# Mutations at the interface between a minibinder and an Actinomycetota antitoxin

The starting design is a helical minibinder of 88 residues that lays its first helix across the target, an antitoxin Xre/MbcA/ParS-like toxin-binding domain-containing protein from Actinomycetota. All structures and binding effects described here are computed predictions, and none has been measured at the bench.

Target sequence: MTAALAEAAKTFEQTLSELGITGREREVDPSALGRRAALLAASDVVWHKHLGPMYSSKQVREVMGRGTRQSVSELAKRGRLLALPEEDGRLAFPGFQFGRTGKRLPALERILEIFNGAVETPYTVASWFVTAEPRLQGKTPAAWLRAGRPTEPALEAATRYAQRLRR

Starting design: MSRAEVIRRHTMGFLADEIKFYLSDSGVKFDNKEFTKAFRKVLKATLEEKIKFGKDLKKFIKENKSLISPETFKILMDNAEILAALLL

The two are predicted to dock like this:
């Protein structure tokens, strides 16, 4: 076990304990369960801090502009946009996938295809886009692609990651 | 489902992906479907009952000993509590 992984595991455990998510024996009662449910709901706040701003379907239409014929939900369903479920029937769209002109990141669709079927949740894909990648000189995949850097290193990094999950 | 339930479900899916990546990057061989099934069973039991996740993770590793090298088995058993902590 590397020292870095051990420290990350300890930090994660401490964070979950502070949020009351630990599996404490003998201490589950209705009030404690209610507090734990409230703290698990607060994980949405943690996700927003990690992933940055989220757009609604309406905001995505505004950002992409031009009265596009395909609905945003159809684009997400076909793997053309990264969409994160937030409740039944509602999707949130990480803002990092759009540039200032409303264009999606270069290679976005290819990366989403690489991860298709490999992850338990699209939140893993979103996290990958905003996590520093050693193969990209320590830049995040989103920052690398937004800067117009070559797409092949990002595609290779995504492929390697997805292959590790598919085992 | 409510927002809280959806976010919790996807947070658990993310944690499962992180553990799978950790195991794969450490050279552990596993069946993806069987790992995911066992992981979700253990996590649900930890949240709903008194089963300590670390003990159930050790049981999972022992039940799959034939799928991994002796060196990897020892690393996983020695670090099972830290691995379980990544799931909390």
């Amino acid at each position: 076990m590397t020292a870095a992984l051990a420290e990350a595991a300890k930090t994660f455990e401490q964070t979950l304990s502070e949020l009351g998510i630990t599996g404490r024996e003998r201490e589950v009662d209705p009030s404690a369960l209610g507090r734990r449910a409230a703290l698990l709901a607060a994980s949405d706040v943690v996700w927003h801090k990690h992933l940055g701003p989220m757009y609604s379907s309406k905001q995505v239409r505004e950002v992409m502009g031009r009265g596009t014929r395909q609905s945003v939900s159809e684009l997400a369903k076909r793997g053309r946009l990264l969409a994160l479920p937030e409740e039944d029937g509602r999707l949130a769209f990480p803002g990092f996938q759009f540039g200032r002109t409303g264009k999606r990141l270069p290679a976005l669709e290819r990366i989403l295809e690489i991860f298709n079927g490999a992850v338990e949740t699209p939140y893993t894909v979103a996290s990958w886009f905003v996590t520093a990648e050693p193969r990209l000189q320590g830049k995040t995949p989103a920052a690398w692609l937004r800067a117009g850097r070559p797409t092949e290193p990002a595609l290779e990094a995504a492929t390697r990651y997805a292959q590790r999950l598919r085992r | 489902m409510s927002r809280a339930e959806v976010i919790r479900r996807h947070t658990m899916g993310f944690l499962a992906d992180e553990i799978k990546f950790y195991l794969s990057d450490s050279g552990v061989k596993f069946d993806n479907k069987e790992f995911t099934k066992a992981f979700r069973k253990v996590l649900k039991a930890t949240l709903e009952e008194k089963i300590k996740f670390g003990k159930d993770l050790k049981k999972f590793i022992k039940e799959n000993k034939s799928l991994i090298s002796p060196e990897t088995f020892k690393i996983l058993m020695d670090n099972a509590e830290i691995l379980a902590a990544l799931l909390l």

At one end of helix 1, binder Arg3 forms salt bridges with target Asp44 and Glu86. In the middle, binder His10 and Asp17 hydrogen bond to target Thr121 and Thr124, respectively, and binder Phe14 rests against target Trp47. At the far end, binder Phe21 lies on target Tyr161, and binder Asp25 pairs with target Arg160 and Arg164. Each new design is made from the incumbent, the best design so far.

## Helix 1 near target Glu86 and Thr121

The design Met1→Gln + His10→Tyr + Leu86→Ser has far lower predicted affinity than the start. Originally, Met1 hydrogen bonds through its backbone to target Asp88, His10 sits among target Pro85, Thr121 and Tyr123, and Leu86 touches target Ala9. The mutant cannot be placed reliably, so its contacts are unknown. Tyrosine may be too bulky for position 10, although any of the mutations could be responsible.

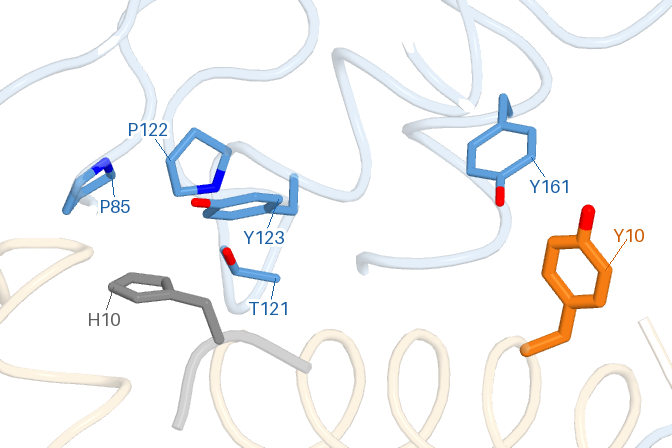
His10→Tyr overlaid on the earlier pose, with the old side chain gray, the new one orange, and target Pro85, Thr121 and Tyr123 among the blue residues. Dashes in these pictures mark polar contacts in a single prediction; only those that persist from model to model count as bonds in the text.

Arg3→Ser + Leu87→Ile underperforms the incumbent in silico. Ser3 touches target Glu87 in a shifted pose, and the salt bridges to target Asp44 and Glu86 are gone. Binder position 87 has no persistent contact with either side chain, so losing the positive charge beside this acidic patch is the likelier cause.

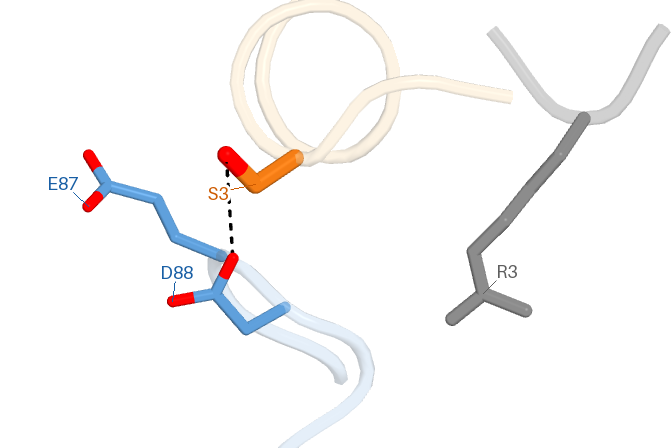
Arg3→Ser near target Glu87 and Asp88, with the old binder overlaid on the new pose.

With Ile7→His + Gly13→His + Lys29→Ala, predicted affinity is lower. Ile7 lies against target Ser43, Asp44 and Glu86, whereas His7 meets Asp44 and Trp47 and hydrogen bonds to Tyr123. His13 presses on target Glu120 and Thr121, which glycine only grazes, and binder position 29 stays uninvolved. The pose moves, suggesting that the histidines gain their contacts by displacing the helix.

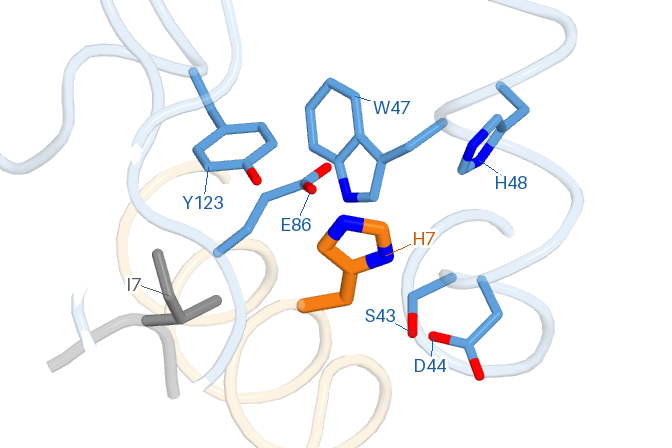
Ile7→His near target Asp44, Trp47 and Tyr123, with the old binder overlaid on the new pose.

## The target's Glu120 loop and C-terminal region

Asp17→Glu + Glu18→Gln + Phe39→Tyr outperforms the start by a wide margin in silico and becomes the incumbent. Glu17 keeps the hydrogen bonds to target Thr124 and the Glu120 backbone, but its charge is no longer close to that of Glu120. Gln18 preserves the hydrogen bond to target Tyr161, and Tyr39 brushes target Glu120 where phenylalanine has no lasting contact.

The pose also shifts, bringing binder Arg8 against target Arg36. Reduced repulsion near the acidic loop is a plausible explanation for the gain, but no single mutation can be credited.

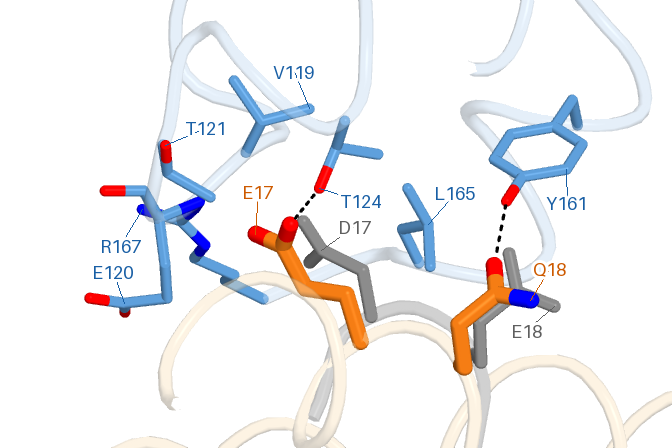
Asp17→Glu and Glu18→Gln with target Glu120, Thr124, Tyr161 and Leu165.

For Lys20→Asp + Thr36→Trp + Leu86→Val, predicted affinity is lower than the new incumbent's. Asp20 turns a repulsion with target Arg167 into a salt bridge, but gives up lysine's packing and backbone hydrogen bond at target Leu165. Binder position 36 moves from target Arg167 to Glu120, and the shorter Val86 keeps target Leu39 while losing Leu40. The new charge pair apparently fails to offset the other changes.

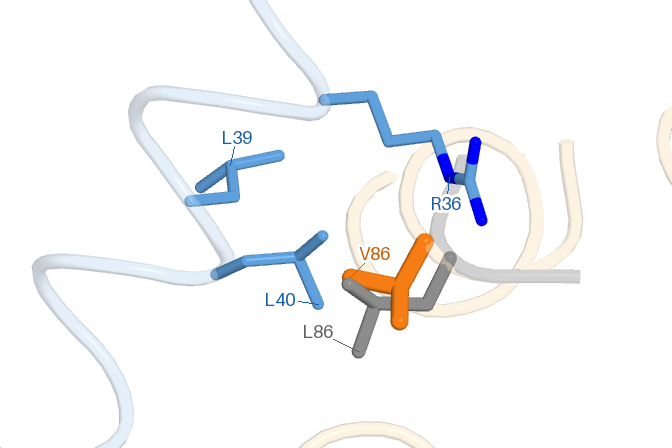
Leu86→Val beside target Arg36, Leu39 and Leu40.

## The centre of helix 1

Arg8→Asp + Phe14→Ser + Asp25→Gln underperforms severely in silico, and no dependable pose emerges. In the incumbent, Arg8 lies on target Arg36 and Leu40, Phe14 covers target Trp47, Thr124 and Ser127, and Asp25 pairs with target Arg164. Serine cannot fill the space of an aromatic ring, and glutamine cannot form a salt bridge, so several losses may combine.

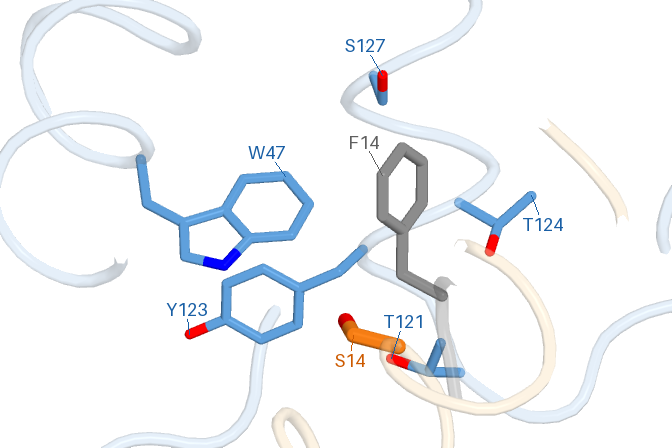
Phe14→Ser overlaid on the earlier pose, with target Trp47, Thr124 and Ser127.

The combination His10→Leu + Phe14→His + Phe21→Val gives much lower predicted affinity, and its placement is uncertain. Leucine cannot reproduce the hydrogen bond from His10 to target Thr121. Histidine offers target Trp47 a smaller, more polar ring, and valine has less reach toward target Tyr161 and Arg164. Each could plausibly weaken the fit.

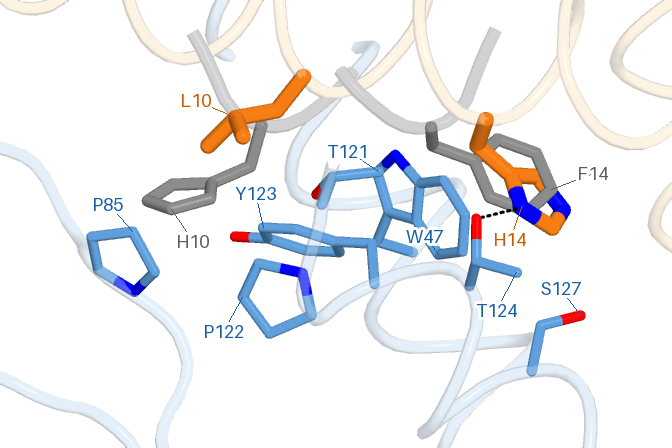
Phe14→His and His10→Leu with target Trp47, Pro85, Thr121 and Tyr123.

With His10→Asn + Glu17→Asp, predicted affinity is much higher, and both mutations are carried forward. Asn10 retains the hydrogen bond to target Thr121 and the contact with Tyr123 while releasing Pro85. Asp17, the starting residue, keeps its hydrogen bonds but no longer reaches target Leu165.

Elsewhere, binder Asp25 regains its salt bridge to target Arg160, and binder Asn32 replaces Lys20 as partner to the target's Leu165 backbone. The smaller side chains may let the helix settle more favorably, though their effects are not separated. The reversion also shows that a design can do well without Glu17.

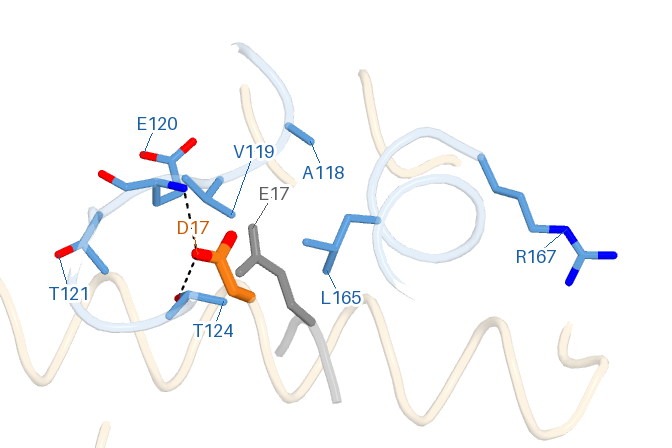
Glu17→Asp with target Val119, Glu120, Thr124 and Leu165.

Arg3→Gly + Asp17→Pro falls far below this incumbent in predicted affinity and yields no trustworthy complex. Glycine removes the side chain that pairs with target Asp44 and Glu86, and proline removes the one that bonds to target Thr124 and the Glu120 backbone. Both residues also tend to destabilize helices, so helix 1 itself may suffer.

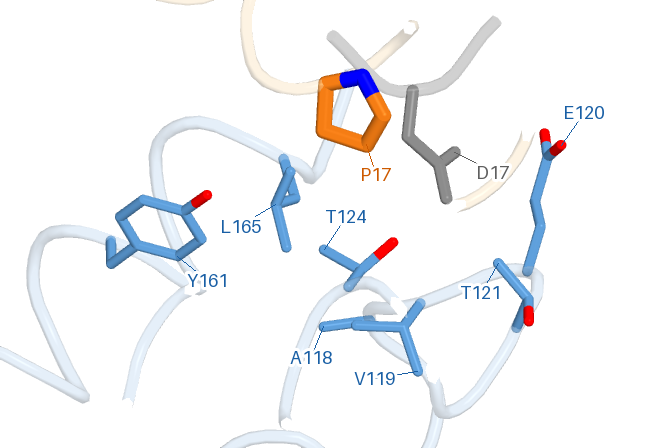
Asp17→Pro with target Val119, Glu120, Thr121 and Thr124.

## Around target Arg164 and Leu40

Ala4→Met + Phe21→Tyr leaves predicted affinity essentially unchanged, and the incumbent stays. Met4 rests on target Leu40, which alanine scarcely reaches, while Tyr21 lies on target Tyr161 and Arg164 just as phenylalanine does. Either aromatic ring seems to serve at this site.

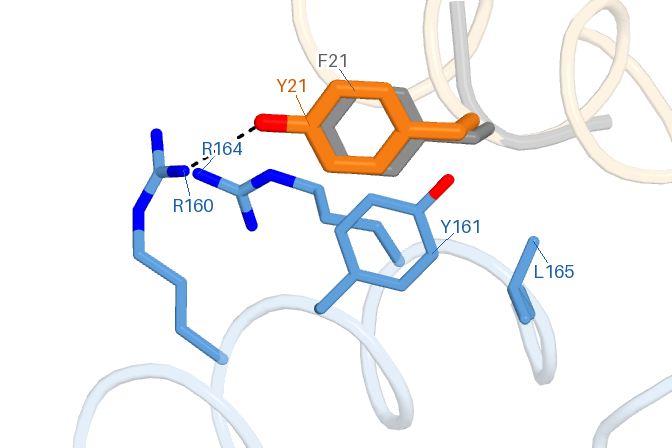
Phe21→Tyr with target Arg160, Tyr161, Arg164 and Leu165.

The design Asn32→Asp + Lys58→Arg + Glu81→Met roughly matches the incumbent in silico and is not retained. Asp32 touches target Arg166 and Arg167 but loses asparagine's hydrogen bonds to the backbone of target Arg164 and Leu165. A negative charge near the arginines may compensate. Binder positions 58 and 81 begin without stable contacts, and afterward only Met81 skims target Glu13.

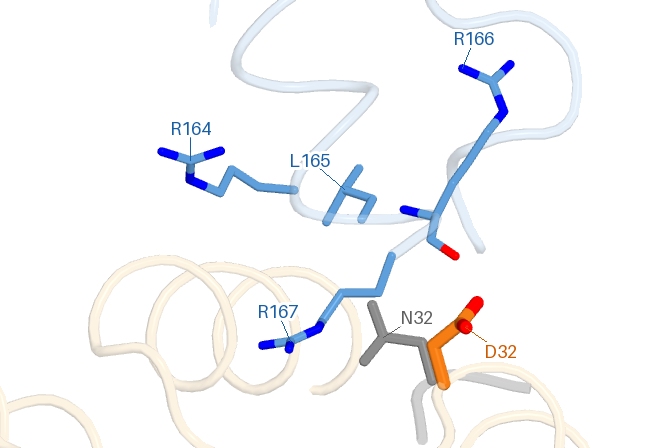
Asn32→Asp beside target Arg164, Leu165, Arg166 and Arg167.

Asp78→Asn + Ile82→Leu makes no appreciable difference to predicted affinity and is set aside. Neither original residue, both in helix 4, engages the target consistently. Asn78 remains free, and Leu82 gains a hydrophobic contact with target Leu39 that appears too peripheral to matter.

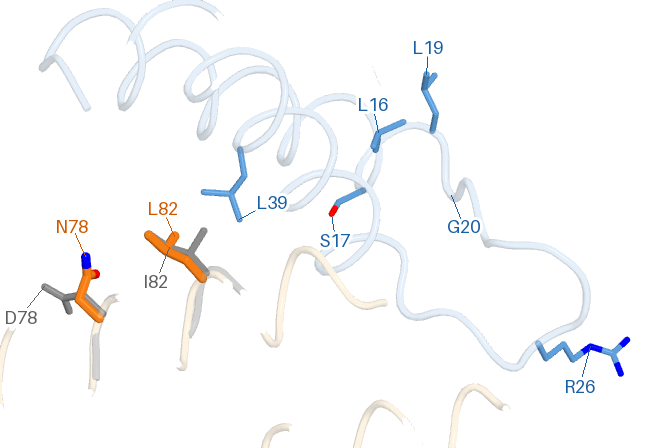
Ile82→Leu and Asp78→Asn with target Leu16, Leu19, Arg26 and Leu39.

## The polar centre and the helix 4 flank

With Arg8→Lys + Asn10→Gln, predicted affinity is about the same, so the incumbent stands. Like arginine, Lys8 touches target Leu40 and sits near the positive charge of target Arg36. Gln10 keeps the hydrogen bond to target Thr121 and the contact with Tyr123, and also reaches Pro85. Both amides appear to suit position 10.

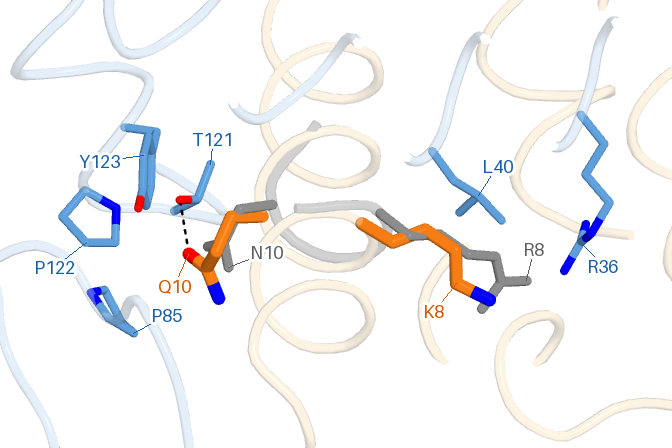
Asn10→Gln and Arg8→Lys with target Arg36, Leu40, Pro85, Thr121 and Tyr123.

Asp17→Met + Thr36→Arg underperforms in silico. Met17 still lies against target Val119 and Glu120 but lacks aspartate's hydrogen bonds. Binder Arg36 forms a salt bridge with target Glu120, which threonine hardly touches, and bonds to the backbone of target Gly117 and Val119. Meanwhile, binder Asp25 loses target Arg160. The new polar contacts seem not to replace those surrendered along helix 1.

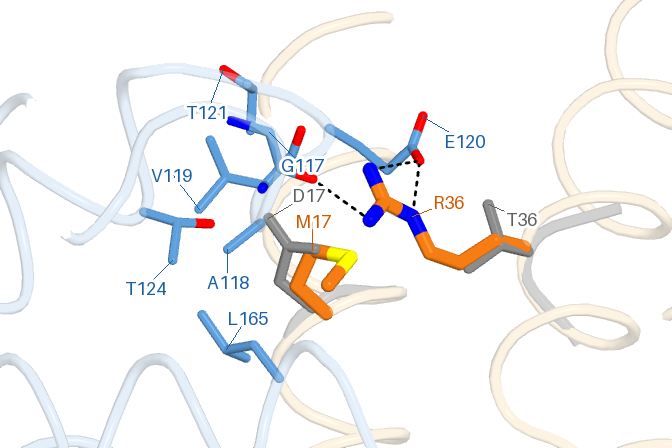
Asp17→Met and Thr36→Arg with target Gly117, Val119, Glu120 and Thr124.

Ile82→Ser + Leu88→Thr is on a par with the incumbent in predicted affinity and is not adopted. Ser82 grazes target Glu13 and Leu39, where isoleucine has no regular partner. Binder position 88 keeps a faint contact with target Arg36 and drops one with Ala32. These marginal sites apparently do not need large hydrophobic side chains.

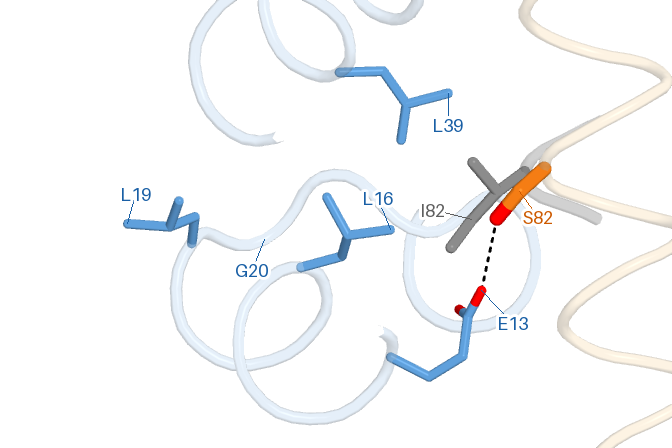
Ile82→Ser with target Glu13, Leu16 and Leu39.

## The complete interface

The best design overall carries His10→Asn + Glu18→Gln + Phe39→Tyr, with position 17 back at aspartate. Its predicted affinity is far higher than that of the start, and its interface is modelled with confidence.

Final design: MSRAEVIRRNTMGFLADQIKFYLSDSGVKFDNKEFTKAYRKVLKATLEEKIKFGKDLKKFIKENKSLISPETFKILMDNAEILAALLL

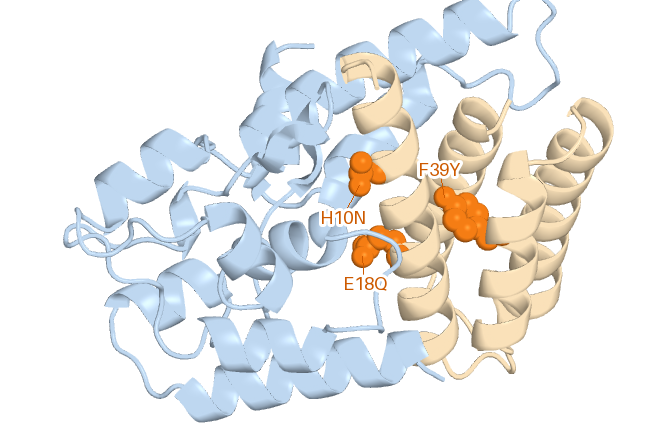
The whole final complex, with the target pale blue, the binder pale orange and the side chains that differ from the start as orange spheres.

The predictions favor a binder whose first helix carries the interface, with complementary charges at both ends: Arg3 for target Asp44 and Glu86, and Asp25 for target Arg160 and Arg164. Between them, they favor phenylalanine at position 14 against target Trp47 and an aromatic ring at 21 against target Tyr161. The preferred polar groups are an amide at 10 for target Thr121 and a carboxylate at 17 for target Thr124 and the Glu120 backbone. Binder Gln18 and Tyr39 accompany a large predicted gain. Because the mutations come in groups, each preference remains an inference.

Extra contacts at binder positions 4 and 82 bring no evident benefit. The modelled outcomes argue against removing the charge at position 3, placing histidines at 7 and 13 together, using tyrosine or leucine at 10, shrinking the aromatic side chains at 14 and 21, or putting methionine or proline at 17.